# Tuning a minibinder against a Devosia DUF2147 protein

The target is a DUF2147 domain-containing protein from Devosia sp.

Target sequence: MRRLQKTQIQLGWCSLWRWYLRIVFFALLTGSALADSNFFAPKVVGTWFTKSQSQVTIEPCEQGYCGVLTNVVIPQFLIDKYGDNVAAMEGNYIDALNKDPALRGRPVLGLQILVLNSDTEQNRLEGTIYNPEDGETYNGFMEMIDDNNIRLSGCILFNLICLGEDWVRVTPSTASR

Starting binder: MTYEEQLKRAKEALKKAEEEFKKNPDKKEEEYKEAYKILLDILESDKSFSERKKMLDELFEKYPDFAELLKKYQ

Co-folded model of the target and the binder:
């Protein structure tokens, strides 16, 4: 007497399960490899002087790298309007030009203005830039010029025109303002 | 693509647009030459992003047909 029935059916199901595991495993490896290929991305971490001498601090975040305004130089039009010691107004500089009326009351100091994706090309990170000085969000990219100099570029007109701005790393020797 | 490569491509696109204007004589040819010169000066200036963006907005408000033309050659 030979028992023929259950063993063959069970083998078929096991084979399908192992095939599913291989697909999931390959998908995870592919994603990790792309993220690991960007050697300069950790070097963007730190605090940077903008052209206007504000400071942006870039740190790792869920999307890749996020930049926050950690010191703000108040725009000249606000200085002209109030005519006083504008340093006392640090908490009063608000996101007044934001397109969303519900967000306009928030302070500019502490805003996240930069989101950079960690899965971009070597020497370049792509992302979005919010500028509270005009209330606009731009597609853009960041390039490493050297360890202490980066270029942030924001693009307009369907990325036909890009404007690059060089930022300098804040160090103990450059931190005095 | 680097910022320098993007800028070079933008200049080449603007040059092609200028050549198309010469083929179709238009009362706006001198206007577009002026707008093109101002645009290049803005792109190459040593000013902040916000200052240059403001200057670009003013340029495109003054020359709205130029802005529409640039969108055509993207």
């Amino acid at each position: 007497m030979r028992r023929l029935q259950k063993t063959q059916i069970q083998l078929g199901w096991c084979s399908l399960w192992r095939w599913y595991l291989r697909i999931v495993f390959f998908a995870l490896l592919t994603g990790s490899a792309l993220a690991d290929s960007n050697f300069f991305a950790p070097k963007v971490v730190g605090t940077w002087f903008t052209k206007s001498q504000s400071q942006v601090t870039i740190e790792p975040c869920e999307q890749g790298y996020c930049g926050v305004l950690t010191n703000v130089v108040i725009p000249q039009f606000l200085i002209d309007k109030y005519g006083d010691n504008v340093a006392a107004m640090e908490g009063n500089y608000i996101d007044a030009l934001n397109k969303d009326p519900a967000l306009r009351g928030r302070p500019v100091l502490g805003l996240q203005i930069l989101v950079l994706n960690s899965d971009t090309e070597q020497n370049r990170l792509e992302g979005t830039i919010y500028n509270p000085e005009d209330g606009e969000t731009y597609n853009g990219f960041m390039e490493m010029i050297d360890d202490n100099n980066i270029r942030l570029s924001g693009c307009i007109l369907f990325n036909l025109i890009c404007l690059g701005e060089d930022w300098v790393r804040v160090t103990p020797s450059t931190a005095s303002r | 693509m680097t910022y320098e490569e993007q800028l070079k491509r933008a200049k080449e696109a603007l040059k092609k647009a200028e050549e198309e204007f010469k083929k179709n004589p238009d009362k706006k040819e001198e206007e577009y030459k002026e707008a093109y010169k101002i645009l290049l000066d803005i792109l190459e200036s040593d000013k902040s992003f916000s200052e240059r963006k403001k200057m670009l907005d003013e340029l495109f408000e003054k020359y709205p047909d130029f802005a529409e033309l640039l969108k055509k050659y993207q």

All structures and outcomes here were computed, and none was measured in an experiment.

## The central loop and helix 3

The first candidate carried D46A and S50R. Binder Asp46 had formed a salt bridge with target Lys51, and binder Ser50 had hydrogen-bonded to target Asn131 and Glu133. Predicted binding strength shrank sharply, and the binder could not be placed reliably. Alanine cannot form the salt bridge, and arginine may be too large for the serine's niche, so either could have been responsible.

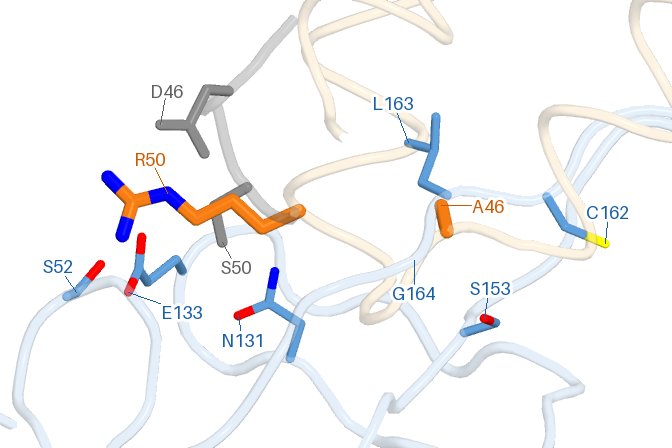
S50R and D46A with target Asn131, Glu133 and Leu163; old side chains are gray, new ones orange and target residues blue. Only one of the repeated predictions is pictured each time, with dashes for its possible hydrogen bonds; the text counts only contacts that most of the models share.

Next came A10S, K53Y and L70V. Lys53 had rested against target Tyr138 and Ile156, while Ala10 and Leu70 grazed target Leu160, with Leu70 also brushing Ile161. For predicted binding, the combination was very harmful. No dependable pose emerged, though a rigid ring may fit poorly where a flexible lysine lay.

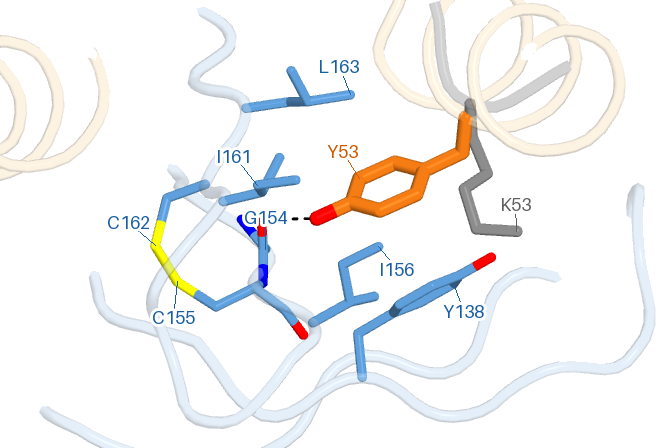
K53Y beside target Tyr138, Ile156 and Leu163.

## Helices 1 and 4

Y3F was then paired with L70I. Tyr3 had lain across target Phe141, Arg151 and Cys162 through Gly164, its backbone hydrogen-bonded to Glu143; Leu70 had its light hold on target Leu160 and Ile161. Affinity probably sank below that of the best design so far, still the starting binder. The pose moved, leaving Phe3 just skimming target Arg151 and Ile70 against target Phe25. The tyrosine's hydroxyl may help seat helix 1.

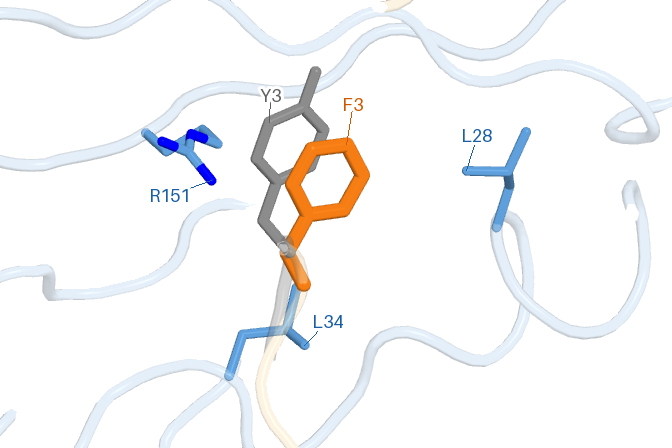
Y3F with target Leu28, Leu34 and Arg151.

The next candidate combined M1I, E4Q and K71V. Met1's backbone had hydrogen-bonded to target Arg124, Glu4 had paired with target Arg151, and Lys71 had leaned on target Leu157. The variant was expected to bind about as well as the starting design, which stayed in place. Ile1 and Gln4 made no lasting contacts, but Val71 met target Phe158 and binder Ala67 reached target Leu157. New hydrophobic contact may have offset the polar losses.

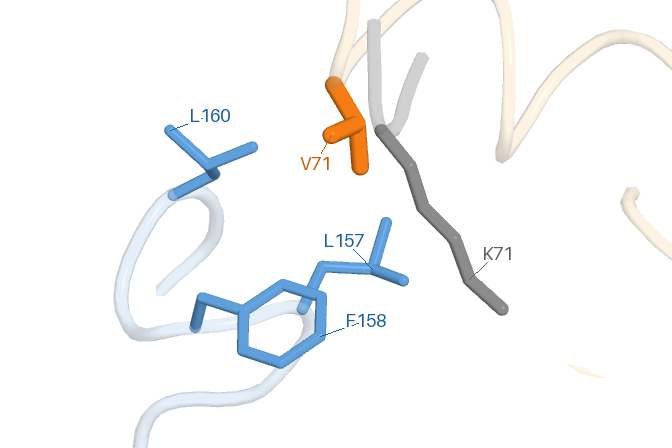
K71V near target Leu157, Phe158 and Leu160.

T2S and Y3K changed Thr2, which skimmed target Arg124, Phe141 and Glu143, and the broadly engaged Tyr3. The complex was predicted to form less readily. The binder shifted, Lys3 found no stable partner, and Glu4 lost its salt bridge. Lysine probably suits this spot poorly, lacking a flat ring and sharing the charge of target Arg151.

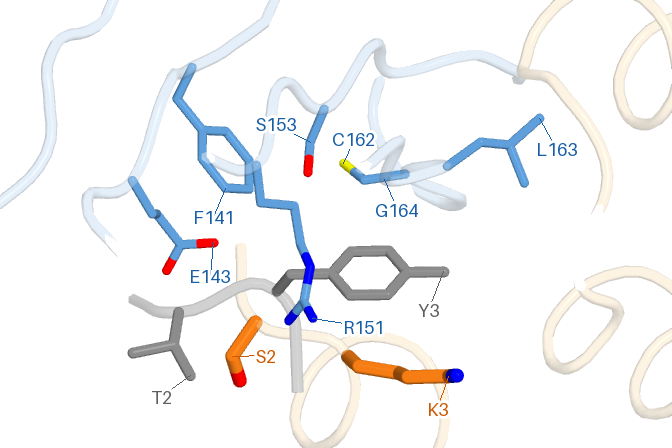
Y3K and T2S with target Phe141, Glu143 and Arg151.

## Across helices 1, 3 and 4

M1R, K53Y and K71R replaced the residues touching target Arg124, Tyr138 and Ile156, and Leu157, respectively. Affinity was estimated to be far lower than that of the starting design. There was no trustworthy pose to inspect, but this second collapse with Tyr53 made that mutation a suspect.

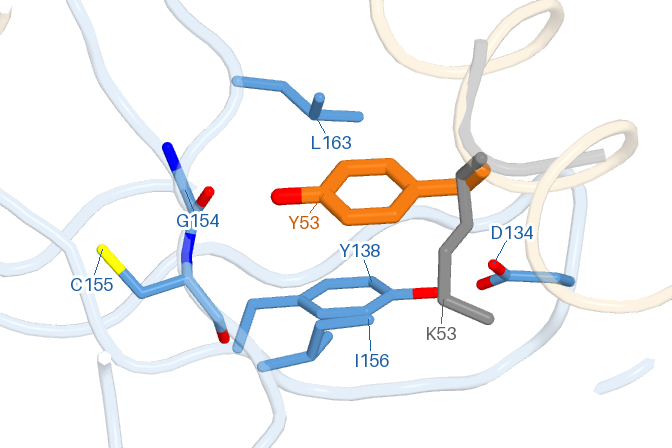
K53Y with target Asp134, Tyr138 and Ile156.

Another candidate joined Y3F, E4H and K53Q, altering both Tyr3 and Glu4 beside target Arg151, plus Lys53 beside target Tyr138 and Ile156. Computed binding strength fell steeply. The binder's position was again uncertain; disturbing helices 1 and 3 together may have left too little to anchor it.

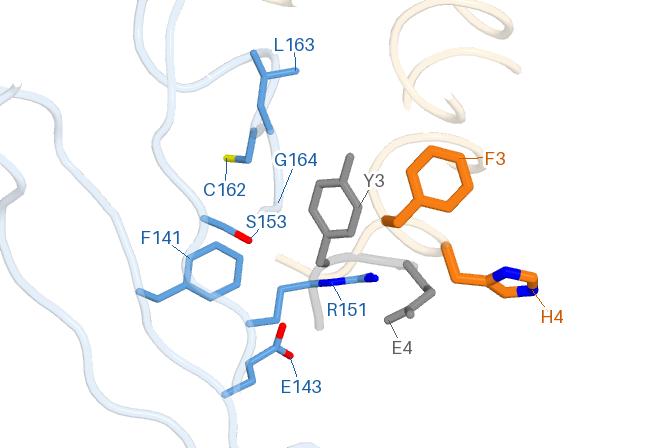
Y3F and E4H near target Phe141, Glu143 and Arg151.

## The flanks of helix 3

R52K came with Y73L. Arg52 had lain against target Leu163 and hydrogen-bonded to the backbone of Gly164, while Tyr73 had no regular partner. The pair was beneficial for predicted binding and became the best design so far. Lys52 kept the same interactions, and Leu73 stayed off the target. In an adjusted pose, binder Lys53 traded target Tyr138 for Leu163, and binder Leu56 gained target Ile156. A closer fit on this hydrophobic patch may have outweighed the drawbacks, including binder Asp46 approaching the like-charged target Asp166.

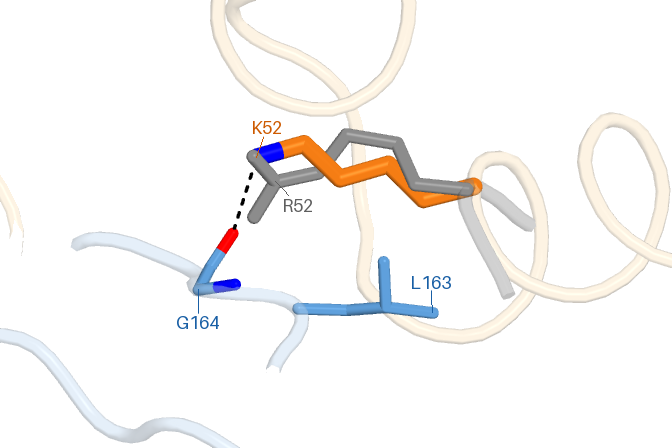
R52K beside target Leu163 and Gly164.

On that new base, E29I, K54F and A67L changed residues with no persistent target contact. Affinity probably rose above that of the best design so far, and all three were kept. The pose shifted, with Phe54 against target Phe77 and Lys81, Leu67 against target Leu157, and binder Glu51 also reaching Phe77. Ile29 remained unengaged. The added nonpolar side chains plausibly widened the interface.

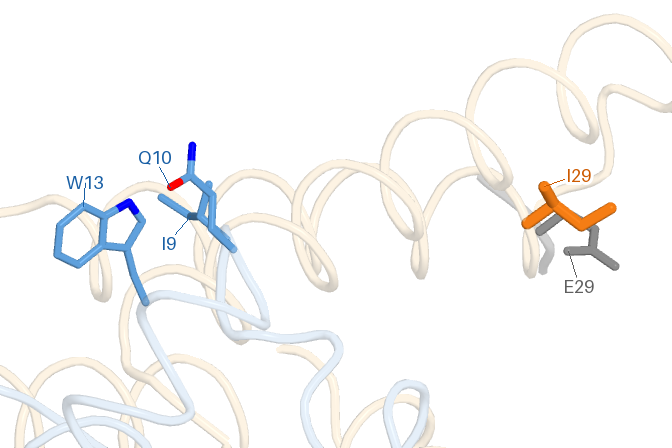
E29I with target Ile9, Gln10 and Trp13.

M1F and F54K then altered Met1, with its backbone bond to target Arg124, and Phe54, next to target Phe77 and Lys81. This variant was expected to bind less tightly than the best design so far. Phe1 kept the bond, but Lys54 disengaged and Glu51 left target Phe77. As the binder moved, Tyr3 and Gln6 lost hydrogen bonds to the target backbone at Gly164 and Cys162. That suggested Phe54 was useful, although M1F could share the blame.

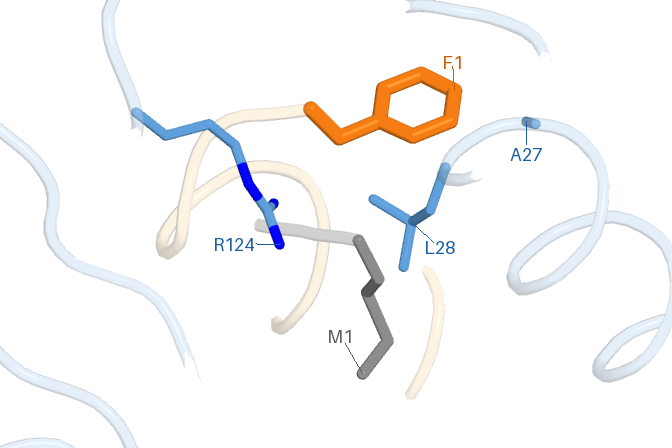
M1F with target Ala27, Leu28 and Arg124.

## Along the target's strands

T2S and Y3K returned alongside D46G. Thr2 had brushed target Arg124 and Glu143, Tyr3 had covered target Arg151, Leu163 and Gly164, and Asp46 had sat near target Lys51 and Asp166. The modelled complex formed less readily. Gly46 swapped the salt bridge for a backbone hydrogen bond to target Lys51. Lys3 sat close to target Arg151, and binder Met1, Glu4 and Gln6 all lost polar links, consistent with repulsion unsettling helix 1.

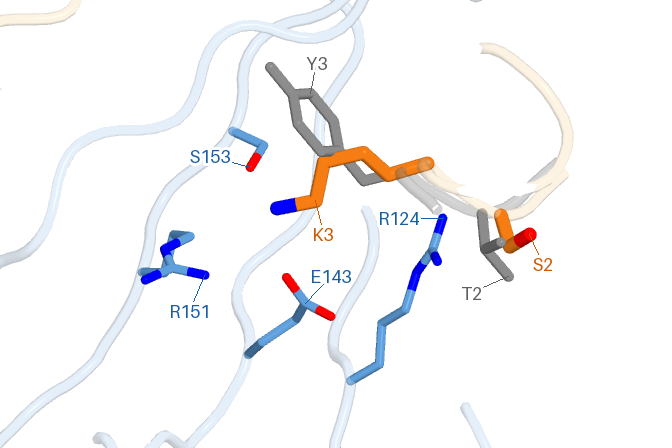
Y3K and T2S near target Arg124, Glu143 and Arg151.

K52R and L70Y followed. Lys52 had engaged target Leu163 and Gly164, and Leu70 still only grazed target Leu160 and Ile161. The estimated affinity was much lower than that of the best design so far. Arg52 preserved its contacts and Tyr70 pressed on both neighbours, yet Met1 and Tyr3 lost their backbone hydrogen bonds, and Tyr3 left target Leu163. Extra bulk may have pried the binder's N-terminus away.

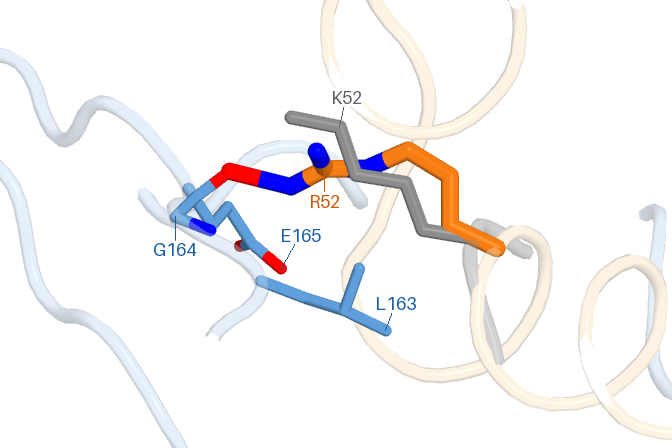
K52R with target Leu163, Gly164 and Glu165.

## The patch around target Ile156 and Ile161

F49Y and K53L changed Phe49, nestled among target Tyr138, Gly154 and Leu163, and Lys53, on target Ile156 and Leu163. Predicted binding strength dropped greatly. Tyr49 added contact with target Glu165, and Leu53 exchanged target Ile156 for Tyr138. The pose moved, and Tyr3 and Gln6 lost their bonds to the target backbone. Small changes in shape here may have been enough to misalign helix 1.

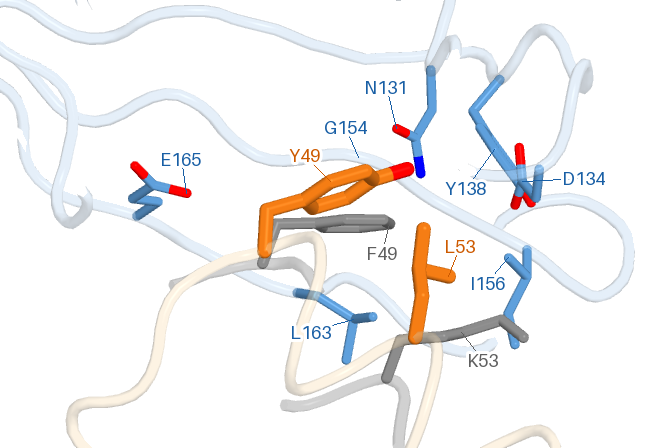
F49Y and K53L among target Tyr138, Gly154, Ile156 and Leu163.

K53M and L56M replaced Lys53 and Leu56, which both touched target Ile156 and Leu163, with Leu56 also on Ile161. The pair was computed to be harmful to binding. Met53 added target Tyr138, but Met56 retained only Ile161, and binder Phe60 lost target Leu157. Tyr3 and Gln6 again gave up their bonds to target Gly164 and Cys162, despite making other contacts. Branched leucine probably fills this site better than methionine.

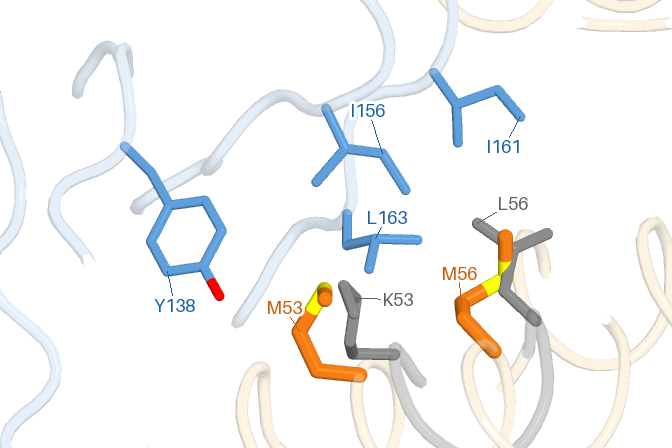
K53M and L56M with target Tyr138, Ile156, Ile161 and Leu163.

M1Q and L70I changed Met1, bonded through its backbone to target Arg124, and Leu70, lightly touching target Leu160 and Ile161. Affinity probably climbed above that of the best design so far, and both were adopted. Gln1 kept the bond, and Ile70 settled against target Ile161. Isoleucine may fit better here, though M1Q could also have contributed. L70I's earlier poor showing had come with Y3F, on a different base.

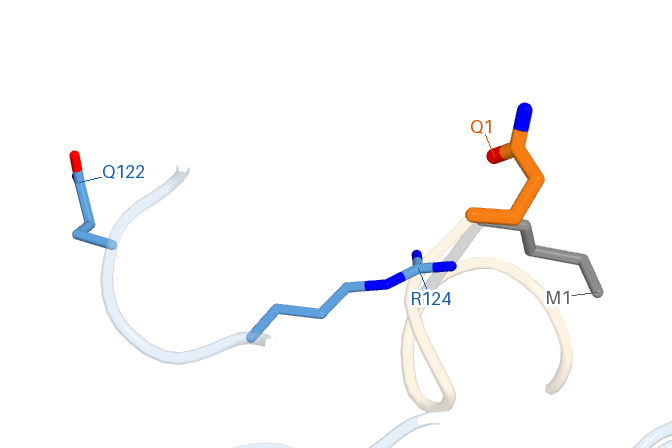
M1Q near target Gln122 and Arg124.

## What this target wants

That last candidate was the best overall, with a confidently modelled interface and far better predicted binding than the start. It carried M1Q, E29I, R52K, K54F, A67L, L70I and Y73L.

Final binder: QTYEEQLKRAKEALKKAEEEFKKNPDKKIEEYKEAYKILLDILESDKSFSEKKFMLDELFEKYPDFLELIKKLQ

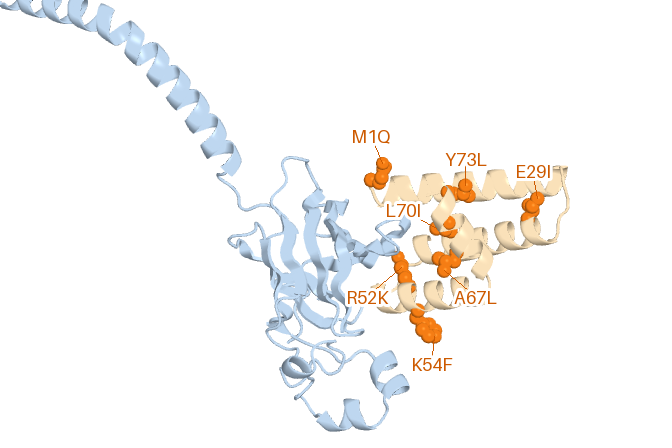
The final complex, with the target pale blue, the binder pale orange and side chains that differ from the start as orange spheres.

The predictions favor hydrophobic cover for target Ile156, Leu157, Ile161 and Leu163, supplied by binder Phe49, Leu56, Phe60, Leu67 and Ile70, along with the long stems of Lys52 and Lys53. Phe54 arrived with an improvement, although its contact with target Phe77 did not persist in the final model.

They also favor hydrogen bonds along the target's backbone, from binder Tyr3 and Lys52 to Gly164 and from Gln6 to Cys162. Around the rim, small polar Ser50 suits target Asn131 and Glu133, while acidic Asp46 and Glu4 pair with target Lys51 and Arg151, though Glu4's bridge appeared less essential.

The predictions argue against positive charge at binder position 3 and against extra bulk at positions 50 and 70. Every candidate that replaced Tyr3 or Lys53 fared worse, but mutations always came in groups, so each single-residue preference remains an inference. Above all, the models disfavor gaining a local contact at the cost of helix 1's hydrogen bonds.